# Binding a helix and a strand edge on an ACT domain protein

An exposed β-strand edge offers backbone hydrogen bonds only to a partner with matching geometry. When nonpolar side chains and charged arginines lie beside it, a binder must also cover a greasy surface without stranding a charge away from water. This was the problem posed by the UPF0735 ACT domain-containing protein HMPREF9161_00380 from Bacillota. Every structure described here was predicted, and every verdict on binding was computed from those models rather than measured.

Target sequence: MGIDMNGVYLVREEILPKSIRKTILAKEMIHRGEVLTVNEAVAKANLSRSAYYKYKDYVFPFFEATRDKIITLSLSIRRQSGVLRDVLGVIAAAEGNVMTVNQGLPMQGTARVDIAVETIYLKGDLQALMDGINRVAGVERLEVIAQS

Starting minibinder, 93 residues: MSKEEEINLYVDEIIDIAKGMKNPLAILNISFGDLKIQVRILELAENVFRISFYDGDDLSEPLKIVEINLKDSYASQQKAVKKVLTEVIGILQ

In silico complex, binder last:
Amino acid sequence: MGIDMNGVYLVREEILPKSIRKTILAKEMIHRGEVLTVNEAVAKANLSRSAYYKYKDYVFPFFEATRDKIITLSLSIRRQSGVLRDVLGVIAAAEGNVMTVNQGLPMQGTARVDIAVETIYLKGDLQALMDGINRVAGVERLEVIAQS
Amino acid sequence: MSKEEEINLYVDEIIDIAKGMKNPLAILNISFGDLKIQVRILELAENVFRISFYDGDDLSEPLKIVEINLKDSYASQQKAVKKVLTEVIGILQ
């Protein structure tokens, strides 16, 4: 099943009308908890309430940052029962979405594994996820490879 | 690790990915000896997944497909996936 994209388009921020960009900004302020009310958000964004309500249900953040929030975790793991399973379990429990898993050949019982993870819905921050993965018995090295 | 143990490990990993997916598709690329196998895990419906096995060097068509339901016993899921993965390995050797 695919995502239905009819009538929905991806557009770079810099060409959006000013009122639409401000609507996105106001929505993000509320989402991040920087303000408590729509009145505060629109005041800070220099946007009318009427413009906010006109656009709010038709525009949604989609960022280079969201696209760039697909990260690669590079691990050295012992190839034994349960190690990768436990790593995947930690990622799933944190609501990271595993996109790909590239598992290399074991060398002396240790293999390099690269996991591409979408982090847009991640519970907690990335450091908390990494700490959880590092606690899995059999994980010997963990690093984040920057996604571009 | 024996080859049988390695197969069992991949089988469990495939099922664990299906359980944790948020998007309808996930891809697992595995190595088994010199073989490269791409596994595509597609959600067809709640708890129902199609697992397609490709030659990692030729992604034009799947070699084998198996469907699992996460509501079935775990042993039944393992048996179904293992049977097909073993067949794929046999084709590629």

In the starting model, the binder's first strand paired with the target's strand edge, with Ile27 and Asn29 making backbone hydrogen bonds along target Met99, Val101 and Gln103. The binder's first helix lay against target Arg79, Leu84, Arg85 and Leu88, and the loop after that helix reached target Glu95 and Asn97. Each substitution below was made in the binder, on the best design so far, and judged against that design.

## The first helix and the loop after it

Asp16Asn, in the first helix, scored level with the starting design. Aspartate had formed a salt bridge with target Arg85, whereas the neutral amide only rested against that arginine. Binder Met1 also picked up a contact with target Arg79. The charge pair apparently contributed little, as is common where water competes for both partners, and Asp16 stayed.

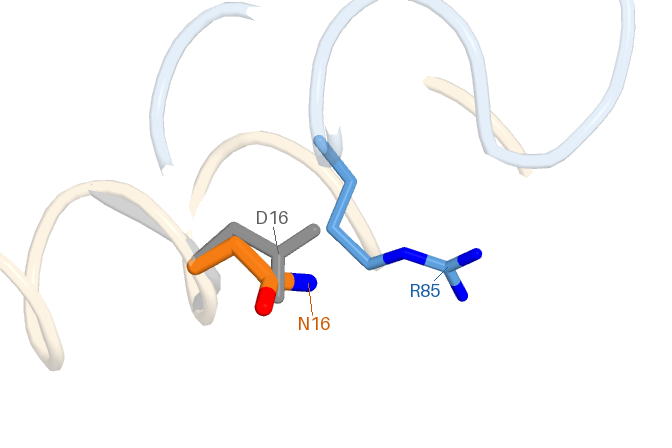
Asp16Asn beside target Arg85, with the old binder laid onto the new pose, the old side chain in gray, the new one in orange and the target in blue. Only one of the repeated predictions is pictured each time, with dashes for its possible hydrogen bonds; the text counts only contacts that most of the models share.

Lys22Phe, in the following loop, also made no appreciable difference to the prediction. The lysine's salt bridge with target Glu95 gave way to ring packing against target Ala92, Gly96 and Asn97. The binder moved, and its Asp16 lost the salt bridge to target Arg85. New packing may have offset the lost charge pairs, and the substitution was not kept.

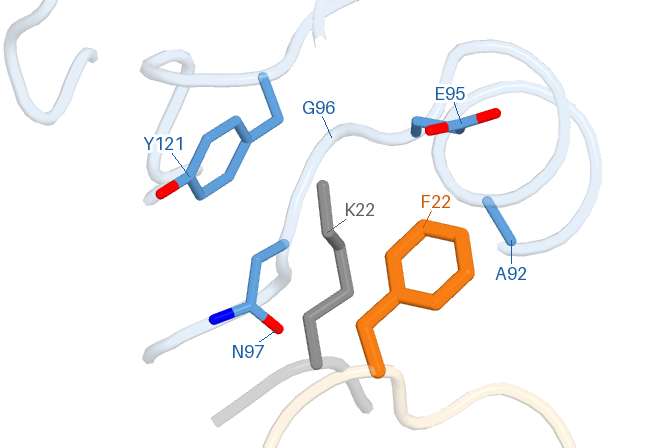
Lys22Phe with target Ala92, Glu95, Gly96, Asn97 and Tyr121.

Back on the helix, Glu13Ala scored below the starting design. Glutamate had paired with target Arg79 while lying against target Leu84. The variant could not be placed on the target reliably, so its contacts were unknown, but a methyl group was probably too small to fill this position.

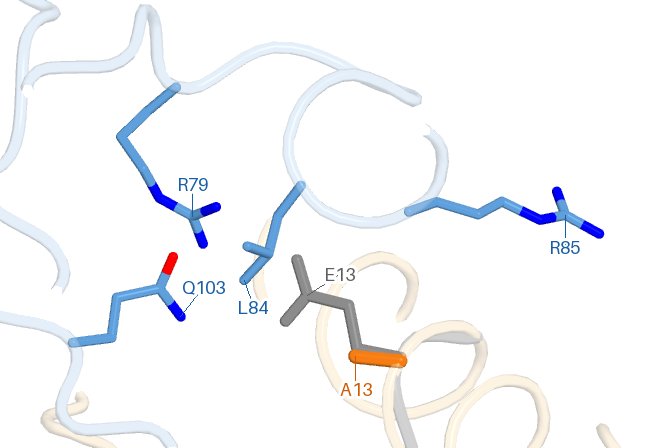
Glu13Ala laid onto the earlier design's pose, with target Arg79, Leu84, Arg85 and Gln103.

## The sheet and the helix beside it

Ala26Val, in the first strand, brought a large predicted gain and became the best design so far. Like alanine, valine only grazed target Val98 and Met99, so direct contact did not explain the result. The binder settled differently: its Asn23 hydrogen-bonded to the backbone of target Val98, Leu9 reached target Gln80 and Met1 met target Arg79, although Asp16 lost its salt bridge. Because β-branched residues favor strand geometry, valine may have steadied the pairing strand.

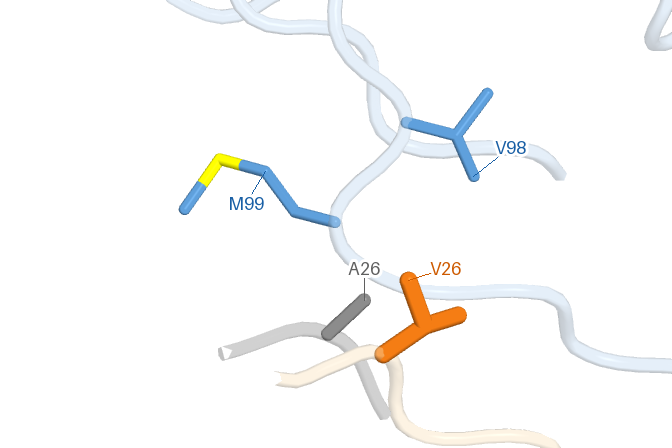
Ala26Val next to target Val98 and Met99.

With Val26 in place, the helix substitution Ile17Tyr came out far behind in the prediction. Isoleucine had rested on target Leu88; tyrosine touched target Leu84 and Val101 as well, and the binder shifted. Touching more residues need not mean fitting better, and the bulky, polar-tipped ring may have forced a poorer arrangement on this nonpolar patch.

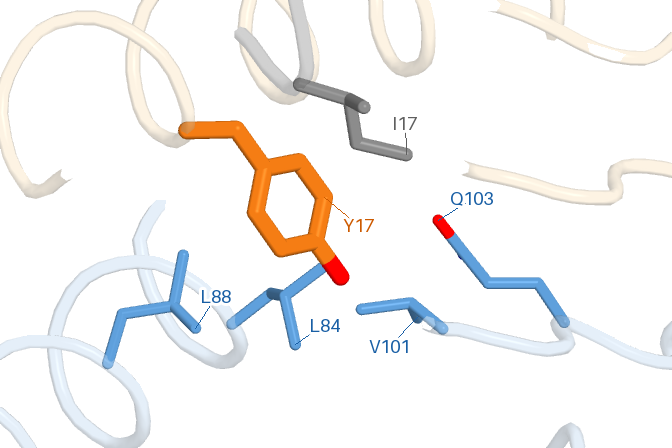
Ile17Tyr among target Leu84, Leu88, Val101 and Gln103.

Leu42Arg, in the second strand, left the prediction essentially unchanged and was not carried forward. Neither side chain had a lasting contact with the target, which probably explains why even a new charge went unnoticed.

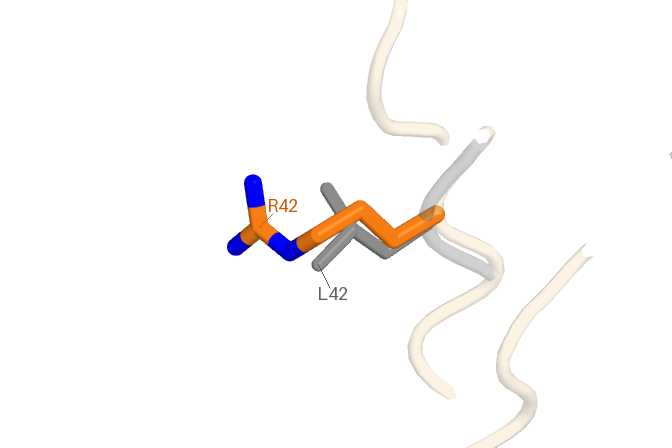
Leu42Arg, with no target residue near enough to be drawn.

Leu9Lys, in the first helix, produced a large predicted loss. Leucine had nestled against target Arg79 and Gln80, while lysine only brushed Arg79. Arginine and glutamine have hydrocarbon stems that a nonpolar neighbor can cover. Lysine probably gave up such packing while bringing a positive charge near another one.

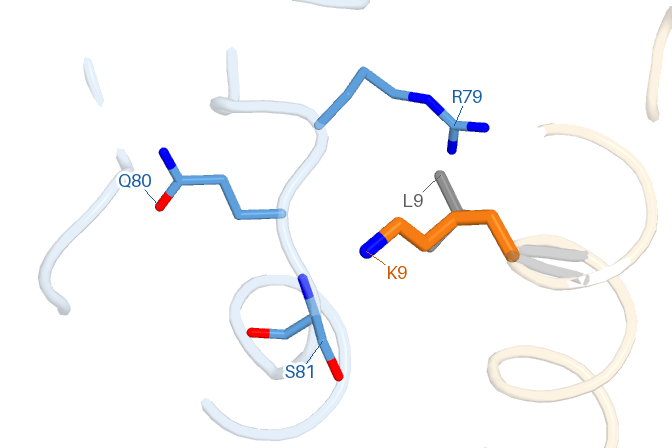
Leu9Lys with target Arg79, Gln80 and Ser81, the old binder laid onto the new pose.

In the pairing strand, Ile27Pro scored far below the best design so far. Isoleucine had made backbone hydrogen bonds with target Met99 and Val101. Proline kept the bond to Val101 and leaned on target Thr100, but the bond to Met99 disappeared. Proline has no amide hydrogen to donate and its ring restricts the backbone, both likely reasons for the loss.

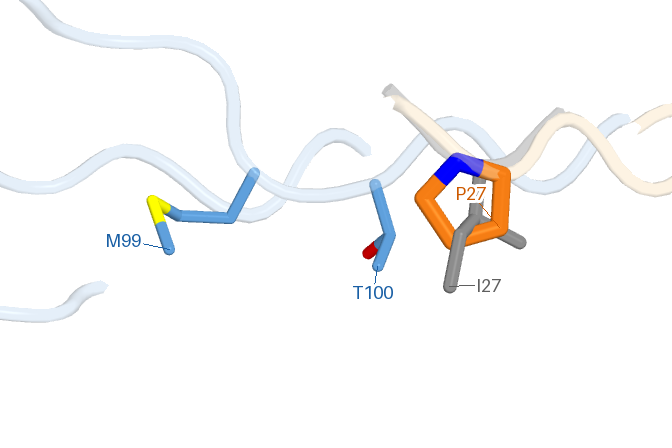
Ile27Pro opposite target Met99 and Thr100.

## The helix face and its flanks

Glu13Tyr came out about even with the best design so far and was not adopted. Tyrosine preserved the glutamate's packing against target Leu84 and its hydrogen bond to target Gln103, but not the salt bridge to target Arg79. That arginine instead paired with binder Glu6 and hydrogen-bonded to binder Tyr10. Set beside the alanine variant, this suggested that position 13 needed reach and perhaps a polar tip more than a charge.

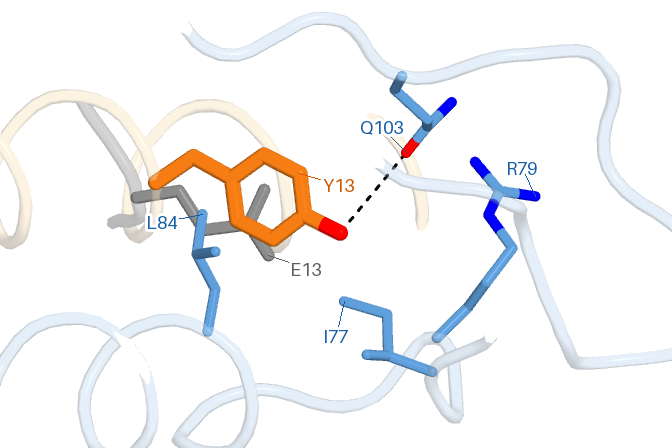
Glu13Tyr with target Ile77, Arg79, Leu84 and Gln103.

Gly33Phe, in the loop beyond the first strand, gave neither a predicted gain nor a loss. The ring skimmed target Leu105 just as glycine had. Binder Ser31 added a backbone hydrogen bond to target Gln103 without evident benefit, and Gly33 remained.

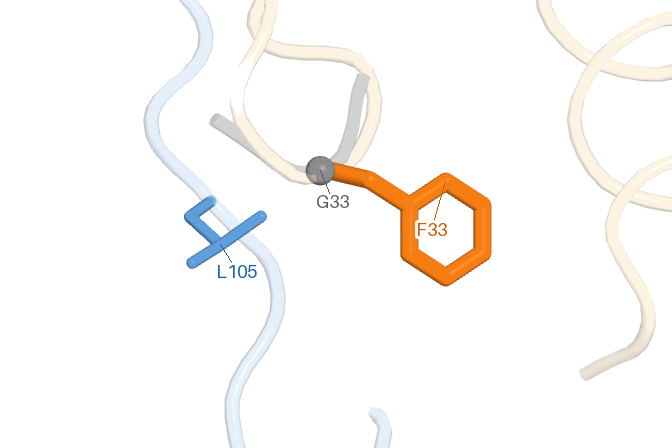
Gly33Phe near target Leu105.

The helix variant Ile17Thr came out behind in the prediction. Threonine kept the β-branch but was shorter and more polar, and the contact with target Leu88 became marginal. Together with the tyrosine result, this pointed to a preference for a medium-sized aliphatic side chain.

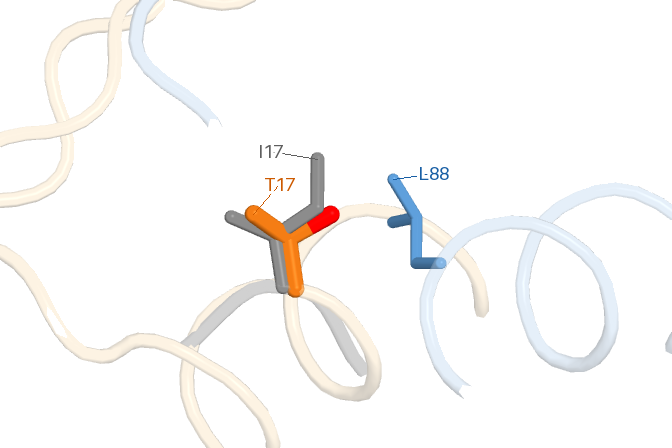
Ile17Thr facing target Leu88.

Asp12Glu, also in the helix, scored above the best design so far and was carried forward with Val26. Aspartate had made no consistent contact. Glutamate lay against target Ser81, hydrogen-bonded to it and to the backbone of target Gly82, and formed a salt bridge with target Arg85. Binder Asp16 regained its own bridge to that arginine, while Ile17 slipped off target Leu88. The charge was unchanged, so the likely advantage was the reach of an extra methylene group.

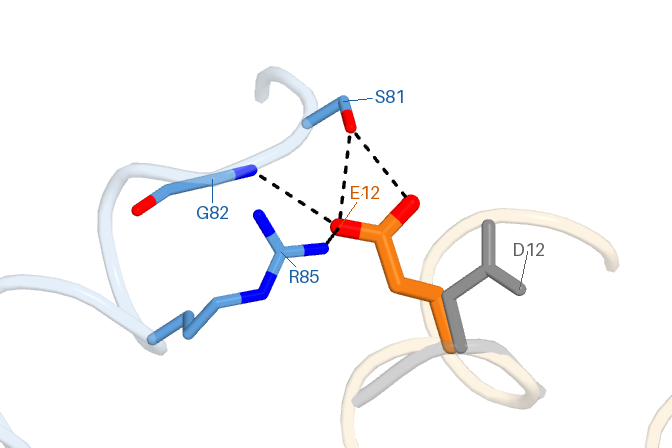
Asp12Glu with target Ser81, Gly82 and Arg85.

On this new background, Leu9Ala fell far behind in the prediction. Leucine's packing against target Arg79 and Gln80 dwindled to a faint touch on Arg79. Binder Glu12 also lost its packing on target Ser81 and its bond to target Gly82, and binder Asn29 no longer packed against target Asn102. Since alanine added no charge, lost packing seemed enough to do serious harm here.

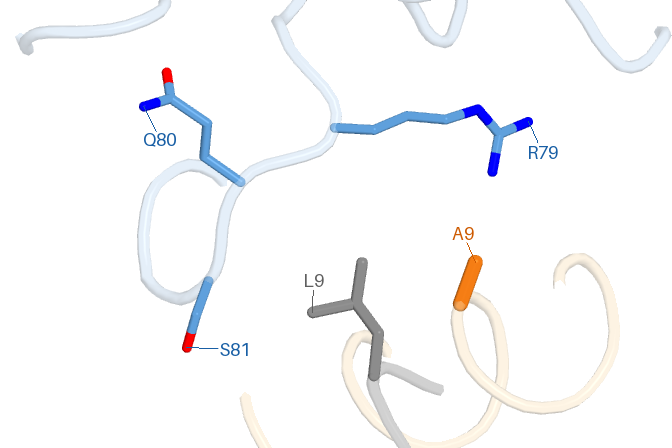
Leu9Ala beside target Arg79, Gln80 and Ser81.

At the binder's amino terminus, Met1Ser scored on a par with the best design so far. Methionine had lain against target Arg79, and serine found no regular partner. Chain ends are often mobile, so that contact may have been worth little. Met1 was retained.

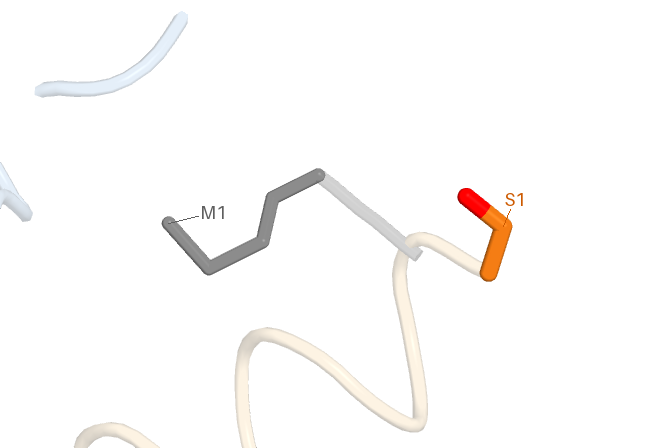
Met1Ser, with the old binder laid onto the new pose and no target residue close enough to draw.

Gly33Ile likewise left the prediction where it was and was set aside. This loop residue still made only glancing contact with target Leu105, although binder Ser31 gained hydrogen bonding to the backbone of target Gln103. Neither an aromatic nor a branched side chain appeared to find useful surface from here.

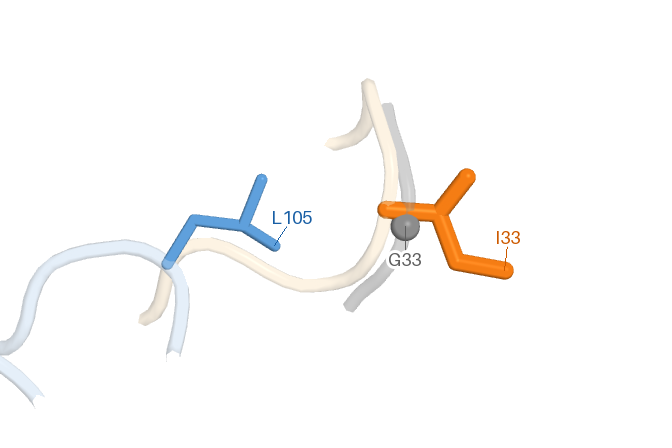
Gly33Ile alongside target Leu105.

Leu9Val led to a predicted loss. The shorter side chain held on to target Gln80 but not Arg79, and binder Glu12 lost its hydrogen bond to target Gly82. A new contact between binder Leu28 and target Gln103 did not make up the difference. Nonpolar character alone seemed insufficient, perhaps because valine lacks leucine's length and suits a helix less well.

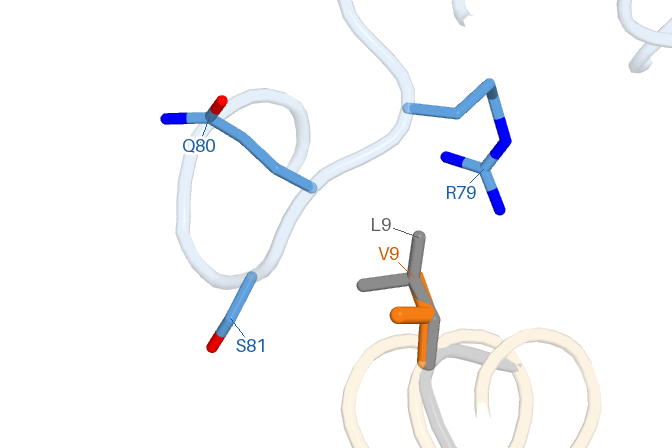
Leu9Val against target Arg79, Gln80 and Ser81, with the old binder laid onto the new pose.

## Where the helix turns toward the strand

Gly20Tyr, at the end of the first helix, came out ahead in the prediction and joined Glu12 and Val26. Glycine had not engaged the target, whereas the ring lay across Leu88, Gly89 and Ala92 of the target's helix. The binder's position adjusted, and its Tyr10 came to rest against target Gln103. Small residues such as glycine and alanine leave a shallow hollow on a helix, which plausibly suited a flat ring.

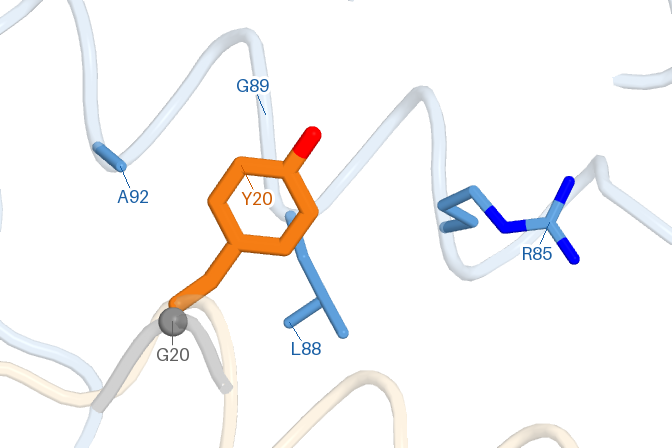
Gly20Tyr with target Arg85, Leu88, Gly89 and Ala92.

Val26Met, in the first strand, scored far below that design. Valine by then packed against target Val98, and methionine extended to target Met99 and Val101 too. The added contacts did not account for the loss. With both alanine and methionine faring much worse than valine, a compact β-branched shape seemed to matter more than the amount of surface touched.

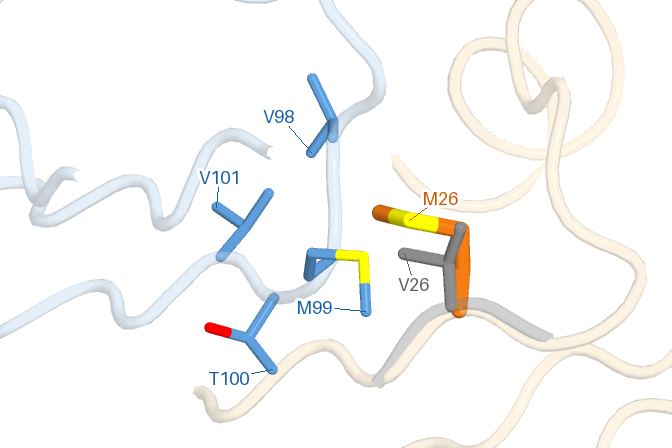
Val26Met along target Val98, Met99, Thr100 and Val101.

## The interface as a whole

The best design overall carried Asp12Glu/Gly20Tyr/Ala26Val. It scored far above the starting design, and its interface was predicted with confidence.

Final sequence: MSKEEEINLYVEEIIDIAKYMKNPLVILNISFGDLKIQVRILELAENVFRISFYDGDDLSEPLKIVEINLKDSYASQQKAVKKVLTEVIGILQ

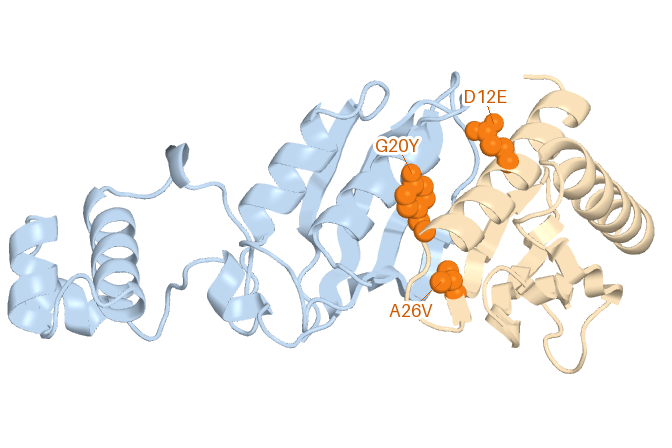
The final complex, with the target in pale blue, the binder in pale orange and the side chains of Asp12Glu/Gly20Tyr/Ala26Val as orange spheres.

Along the target's strand edge, the predictions favored unbroken backbone pairing through binder positions 27 and 29, supported by a compact, β-branched valine at 26. On the binder's helix, they favored leucine at 9 against target Arg79 and Gln80, a glutamate at 12 long enough to reach target Ser81 and Arg85, and a sizeable side chain at 13 over target Leu84. They also preferred a medium aliphatic residue at 17, although its direct contact had faded in the final model, and an aromatic ring at 20 over target Leu88, Gly89 and Ala92.

The substitutions tried at binder positions 1, 16, 22, 33 and 42 made little predicted difference. What the predictions disfavored was proline in the pairing strand, a shorter or positively charged residue at 9, alanine at 13, a bulky or polar residue at 17, and either alanine or methionine in place of valine at 26.